Minibinder edits against sporulation protein YqfC

A tryptophan marks the site on YqfC from Sulfobacillus thermosulfidooxidans, sitting in a strand that runs from valine and isoleucine to an aspartate and a loop arginine. The binder is an 85-residue minibinder. All structures and binding effects here are computed estimates that would need confirmation by experiment.

Target sequence: MKRGKNLTRVAQWLEIPPEVLVNVPRIEVVGHLQFRVENHRGLQKYGPEHIVLRLAEGYLVVRGKDLVIGWIDRGEILVTGQVHSLVFQEGQR

Starting binder: SEEEEEKKEFIFNLLKILLQGQRELKAFVKENADDKSKEAKAKKAQMIKNITALIKGIEKQSPNLDPKALKIIKKAKALAEKAAQ

Predicted complex (target, then binder):
Amino acid sequence: MKRGKNLTRVAQWLEIPPEVLVNVPRIEVVGHLQFRVENHRGLQKYGPEHIVLRLAEGYLVVRGKDLVIGWIDRGEILVTGQVHSLVFQEGQR
Amino acid sequence: SEEEEEKKEFIFNLLKILLQGQRELKAFVKENADDKSKEAKAKKAQMIKNITALIKGIEKQSPNLDPKALKIIKKAKALAEKAAQ
Repeated sequence: MKRGKNLTRVAQWLEIPPEVLVNVPRIEVVGHLQFRVENHRGLQKYGPEHIVLRLAEGYLVVRGKDLVIGWIDRGEILVTGQVHSLVFQEGQR
Repeated sequence: SEEEEEKKEFIFNLLKILLQGQRELKAFVKENADDKSKEAKAKKAQMIKNITALIKGIEKQSPNLDPKALKIIKKAKALAEKAAQ
């Protein structure tokens, strides 16, 4: 079956192992009112303008205003408040 | 097991943040006892909400927390209740 270069790339992309997808952070942002992160490795730092989440590799740094933890579970967190930025950063000790 | 080790690490990390939040709320209440502003009330409520969310996150993981964790949580709950008055 002739699929061309684009179909081959789609098949290669779709072959991502499931365990990689479980370890990749998933971020959902609803407007500027809240965000939810899945597959984080823990809450490292919390403040009303600055949240740091550990990831499998590096950190997720969230900046905002009036950030409040709605709830937190292993690998999942909901935060409400005004979200200004979300940045992936390399891990340093 | 690996799941039990991940749960223990999660609980430990949240307990550390809860202890810091507890210290900050205590300091805030002491330093702002006379501040009736809307901003001070909102900040206190925010601190209380975060402490409550941390406690719930920890308690959800294990019904059998060790005595040190239970003591920390008990103190944090009492502080949050008093501060909310």

Binder helix 1 starts against target L43 and I72 to R74, while helix 2 meets target Y46, V68, I69, D73 and R74. Edits are made on the current lead, initially this starting binder, and judged against it.

Design 1. The K60R+Q61E variant is predicted to gain affinity. In helix 2, position 60 trades a salt bridge with target D73 for packing on W71 and a hydrogen bond to the I72 backbone. Binder E61 forms a salt bridge with target R74 and bonds to its backbone, which may outweigh the like charge of nearby D73. Both edits enter the current lead.

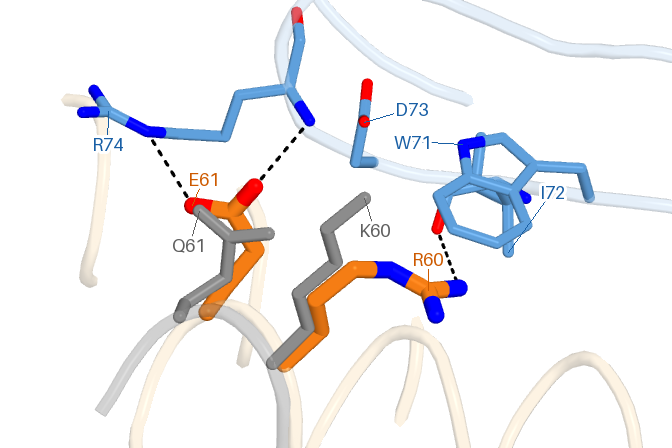
K60R+Q61E beside target W71, I72, D73 and R74, with old side chains gray, new ones orange and target residues blue. Each close-up shows one of several predicted models, with close polar atoms joined by dashes; the text counts only contacts that most of the models share.

Design 2. What is modeled here is F10M, and it appears to impair binding. The helix 1 phenylalanine lies across target I72, D73 and R74. Methionine keeps R74 but shifts toward R41 and G42, and binder E3 loses its salt bridge to R74. A broad ring probably covers this patch better than a flexible chain. F10 stays.

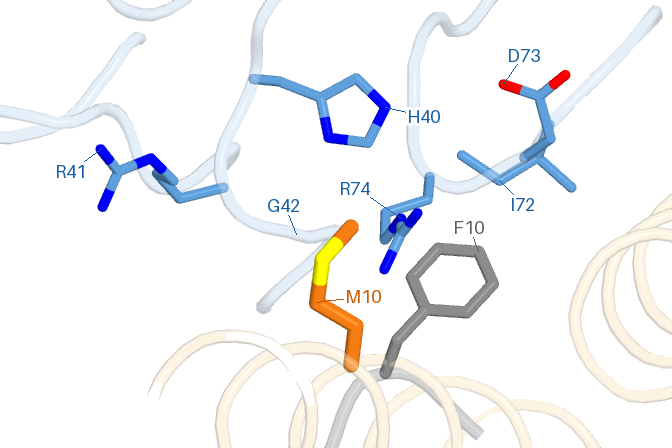
F10M with target H40 to G42 and I72 to R74.

Design 3. In the E9L+F10I+G57S variant, predicted recognition of the target is far poorer. No reliable placement emerges. The edits remove binder E9's salt bridge to target R54, replace the F10 ring and add a side chain where helix 2 grazes target I72. Any could contribute, and none is kept.

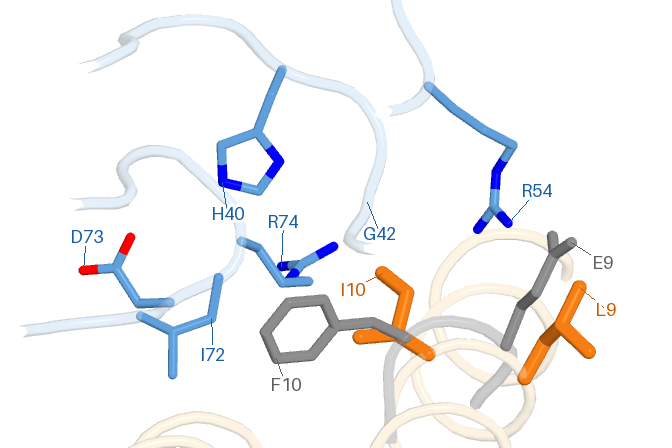
E9L and F10I, overlaid on the earlier pose, with target H40, G42, R54 and I72 to R74.

Design 4. K7R+G21L+Q46R is annotated as affinity-enhancing in the prediction. Binder R7 rests on target R74 as lysine did. L21 reaches target Y46 from a helix 1 position that had no steady contact, and binder Q20 gains a hydrogen bond to that tyrosine's backbone. In helix 2, binder R46 keeps target V68 and adds a salt bridge to D66, while binder L54 leaves target I69. The added nonpolar contact and charge pair are both plausible causes. All three edits join the current lead.

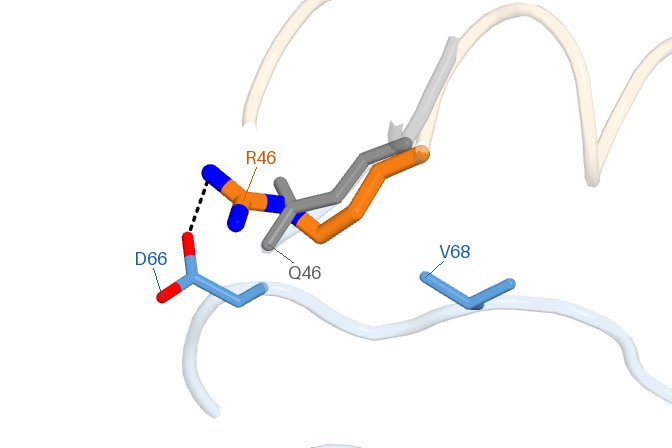
Q46R with target D66 and V68.

Design 5. The N13Q+A53F+R60D variant is predicted to lose much of its affinity. Its position on the target is uncertain. In the current lead, binder N13 only brushes target L43 and R54, A53 sits against I69, and R60 lies on W71. Phenylalanine may crowd the strand, and aspartate may repel target D73. The edits are dropped.

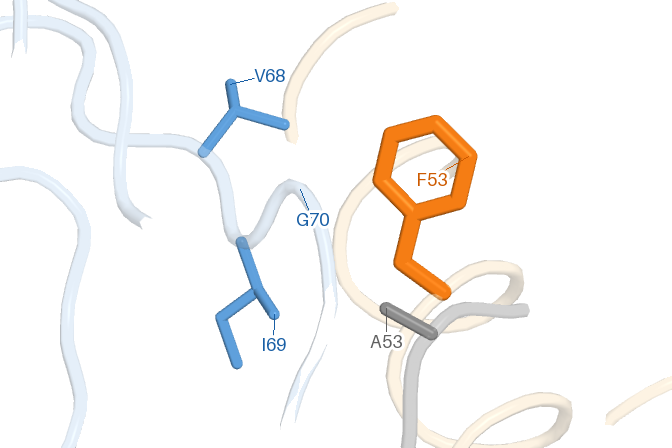
A53F with target V68, I69 and G70.

Design 6. Modeling Q20Y+G57M suggests severely impaired binding. Again no dependable pose appears. Tyrosine replaces the glutamine that bonds to the target Y46 backbone, and methionine needs room where glycine skims target I72. Either could disturb the fit, and neither is kept.

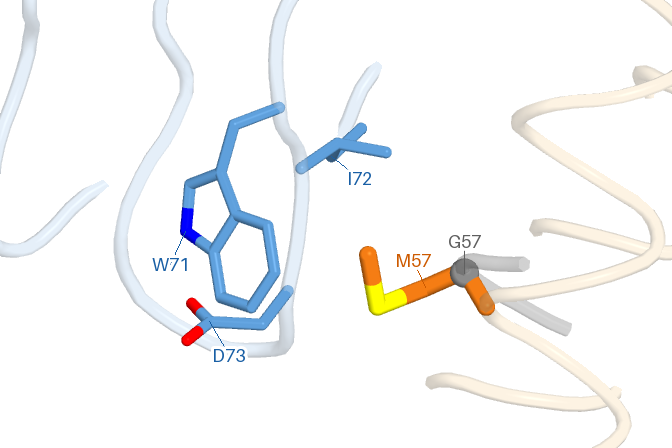
G57M with target W71, I72 and D73.

Design 7. In the R60K variant, predicted recognition is intact. Lysine gives up target W71 and the I72 backbone and recovers the salt bridge to D73. The two arrangements seem comparable, which points to Q61E as the likelier source of the gain in design 1. The current lead retains R60.

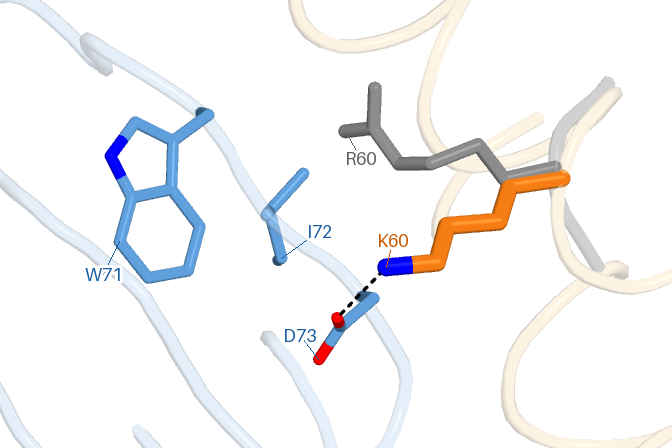
R60K with target W71, I72 and D73.

Design 8. The computed annotation for N50T is affinity-enhancing. In helix 2, threonine preserves asparagine's hydrogen bonds to target Y46 and the I69 backbone, while its packing moves from V68 to I69. Binder A53 also settles against target G70. A compact side chain offering both a hydroxyl and a methyl seems to suit this partly polar spot. This becomes the current lead.

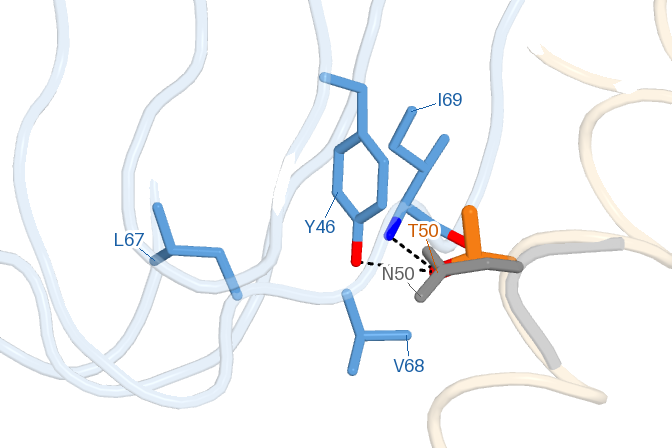
N50T with target Y46, L67, V68 and I69.

Design 9. The K49R variant is expected to keep its affinity. Both side chains lean on target V68 from helix 2, and the guanidinium finds no new partner. K49 stays.

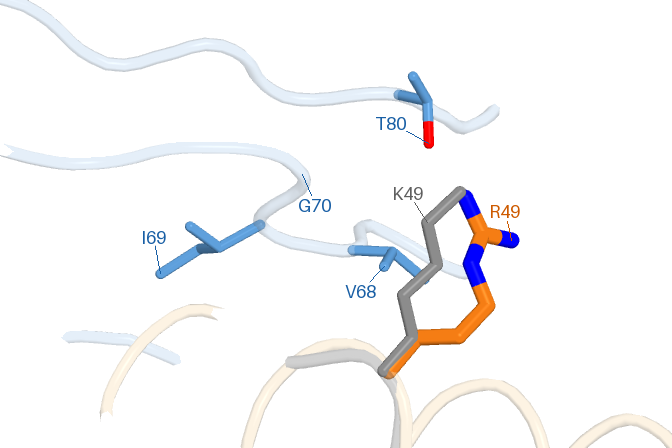
K49R with target V68, I69, G70 and T80.

Design 10. The modeled pair R7N+R60M appears to leave binding unaffected. Binder N7 adds a hydrogen bond to target R74, while E3 loses its salt bridge there. Binder M60 still covers target W71 but lacks the bond to the I72 backbone. Unless the effects cancel, neither position needs a positive charge. The current lead stands.

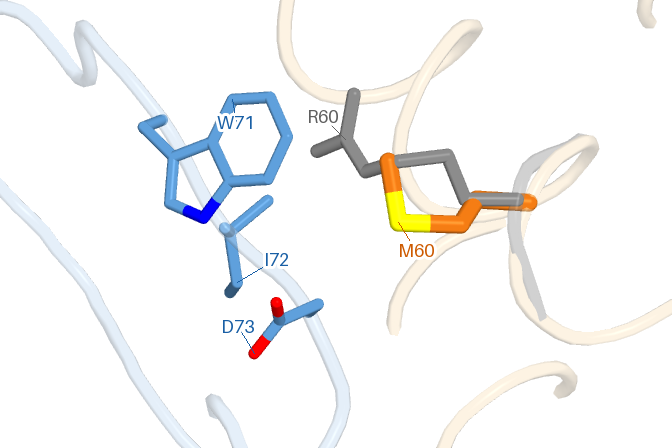
R60M with target W71, I72 and D73.

Design 11. With F10G+T50Y, predicted recognition is much poorer. The binder moves to a different pose, where its Y50 meets target E19, V20 and E38, and its G10 hardly reaches target L7 and V10. Losing the ring and enlarging the compact threonine could each undermine the original fit. Both edits are discarded.

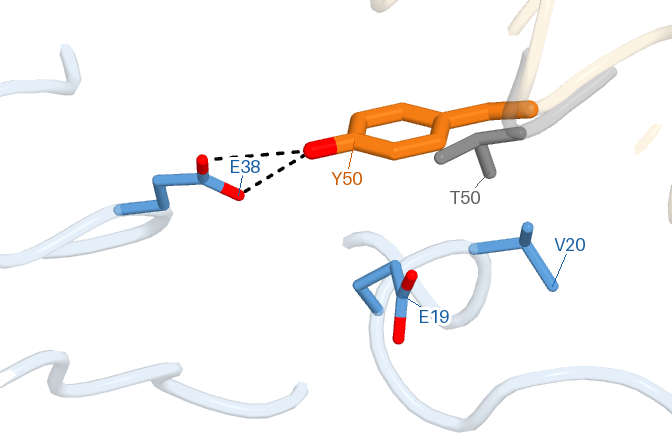
T50Y with target E19, V20 and E38, the earlier binder overlaid on the variant's pose.

Design 12. F10L+R46E+E61N is annotated as strongly affinity-reducing in the prediction. Binder L10 holds only target R74, E46 puts a like charge beside target D66, and N61 bonds to D73 instead of the R74 backbone. Binder R60 gains a salt bridge to D73, but R7, L14 and A53 lose packing. Thinner coverage and repulsion probably both contribute. Nothing carries forward.

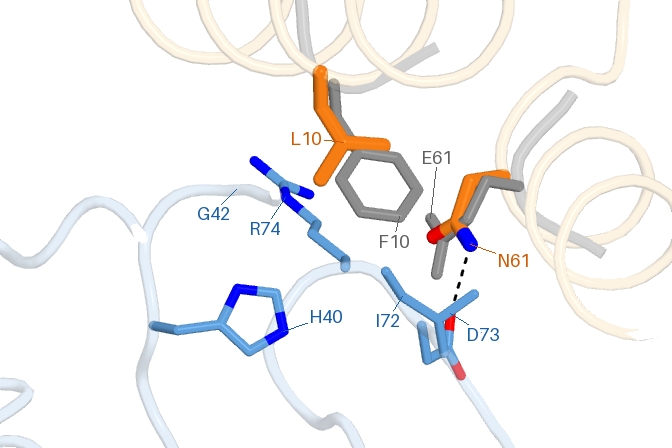
F10L and E61N with target H40, G42 and I72 to R74.

Design 13. The F10K+I17K variant is predicted to lose affinity sharply. The binder cannot be placed with confidence. In the current lead, these helix 1 positions cover target I72 to R74 and L43, K45 and Y46. Lysines there would bring charge onto nonpolar surface and near target R74 and K45, a likely penalty. Both are dropped.

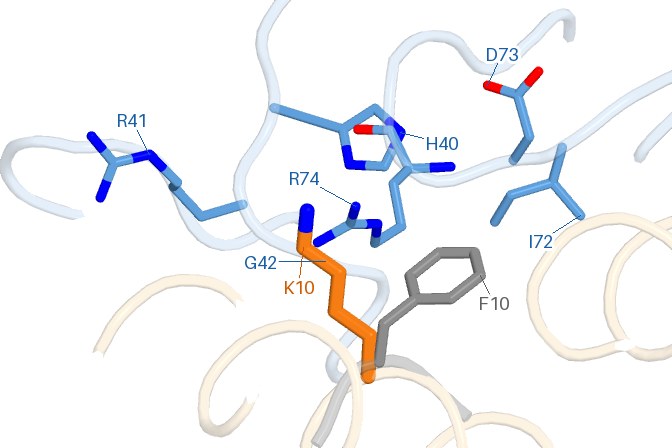
F10K, overlaid on the earlier pose, with target H40 to G42 and I72 to R74.

Design 14. L14V, as modeled, appears to leave binding about the same. The shorter helix 1 side chain loses target L43 and only grazes I72, while binder L54 regains target I69, possibly compensating. L14 stays.

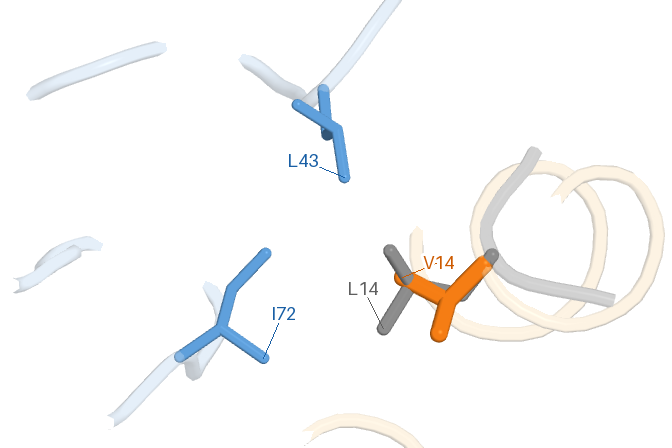
L14V with target L43 and I72.

Design 15. In the I17N+A53I variant, predicted recognition is poorer. Binder N17 bonds to the backbone of target L43, Q44 and Y46 but no longer packs against Y46. I53 extends to target W71, while binder Q20 loses its backbone bond and E61 its packing on target D73. The new bonds may not repay burying a polar group, or isoleucine may shift helix 2. Neither edit is kept.

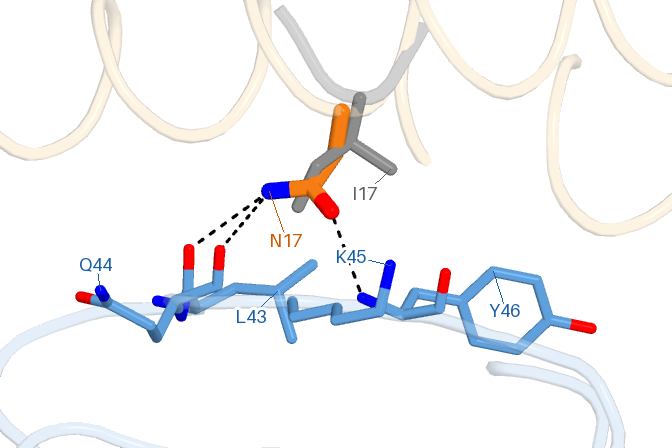
I17N with target L43, Q44, K45 and Y46.

Design 16. The computed annotation for E3N is affinity-neutral. Asparagine gives up the salt bridge to target R74 and scarcely reaches it. This pair at the start of helix 1 seems dispensable, perhaps because water competes for it. E3 stays.

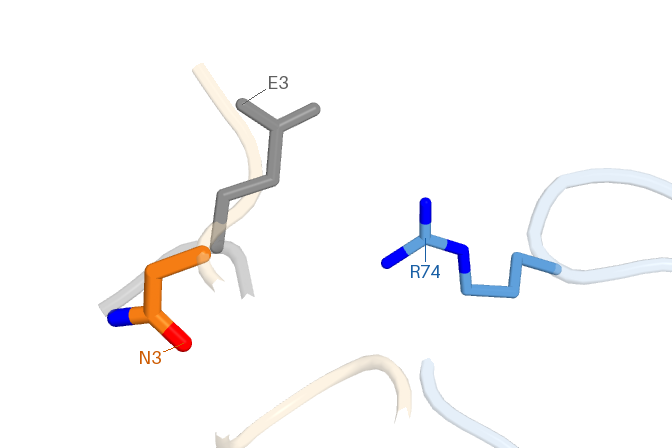
E3N with target R74.

Design 17. The K49D variant is predicted to keep its affinity. Aspartate makes only glancing contact with target V68 and I69. With lysine, arginine and aspartate all comparable, this position appears peripheral. The current lead is unchanged.

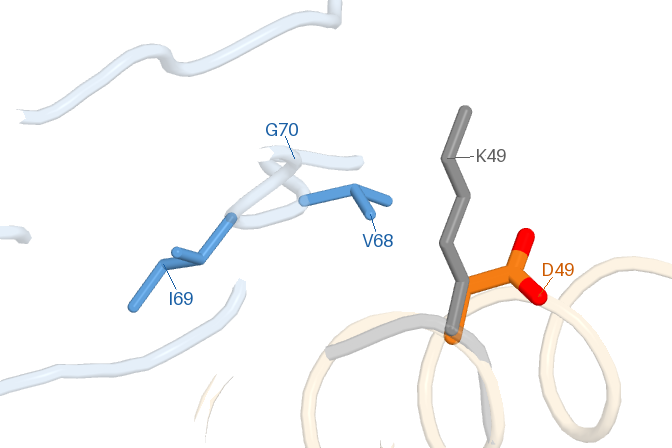
K49D with target V68, I69 and G70.

The best overall is design 8, carrying K7R+G21L+Q46R+N50T+K60R+Q61E. It is predicted to bind far better than the starting binder, with a confidently modeled interface.

Final binder: SEEEEERKEFIFNLLKILLQLQRELKAFVKENADDKSKEAKAKKARMIKTITALIKGIERESPNLDPKALKIIKKAKALAEKAAQ

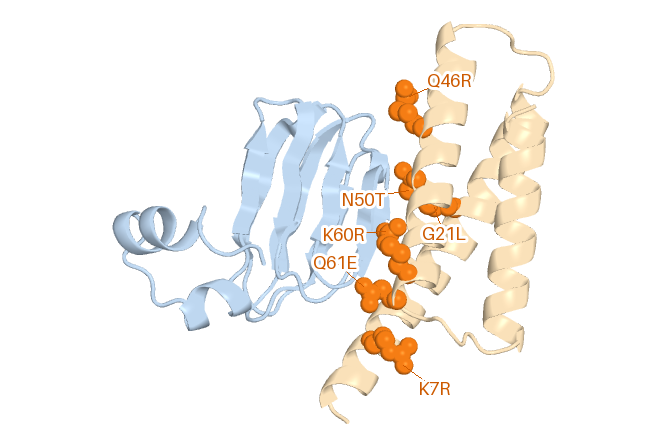
The final complex, with the target pale blue, the binder pale orange and side chains that differ from the start as orange spheres.

The predictions favor an aromatic ring at binder position 10, over target I72 to R74, and a compact, hydrogen-bonding threonine at 50, against target Y46 and I69. These preferences rest on single edits. Combined edits suggest nonpolar residues at binder 17 and 21 near target Y46, glutamine at 20 for its backbone, arginine at 46 facing target D66, and glutamate at 61 by target R74, although that salt bridge does not persist in the final model. Binder positions 3, 7, 14, 49 and 60 accept some variation, with lysine, arginine and methionine all serving at 60.

The predictions chiefly disfavor replacing binder F10. With less certainty, since the edits come in groups, they also disfavor polar residues at binder 17, larger side chains at 50, 53 and 57, and acids at 46 or 60, near target D66 and D73.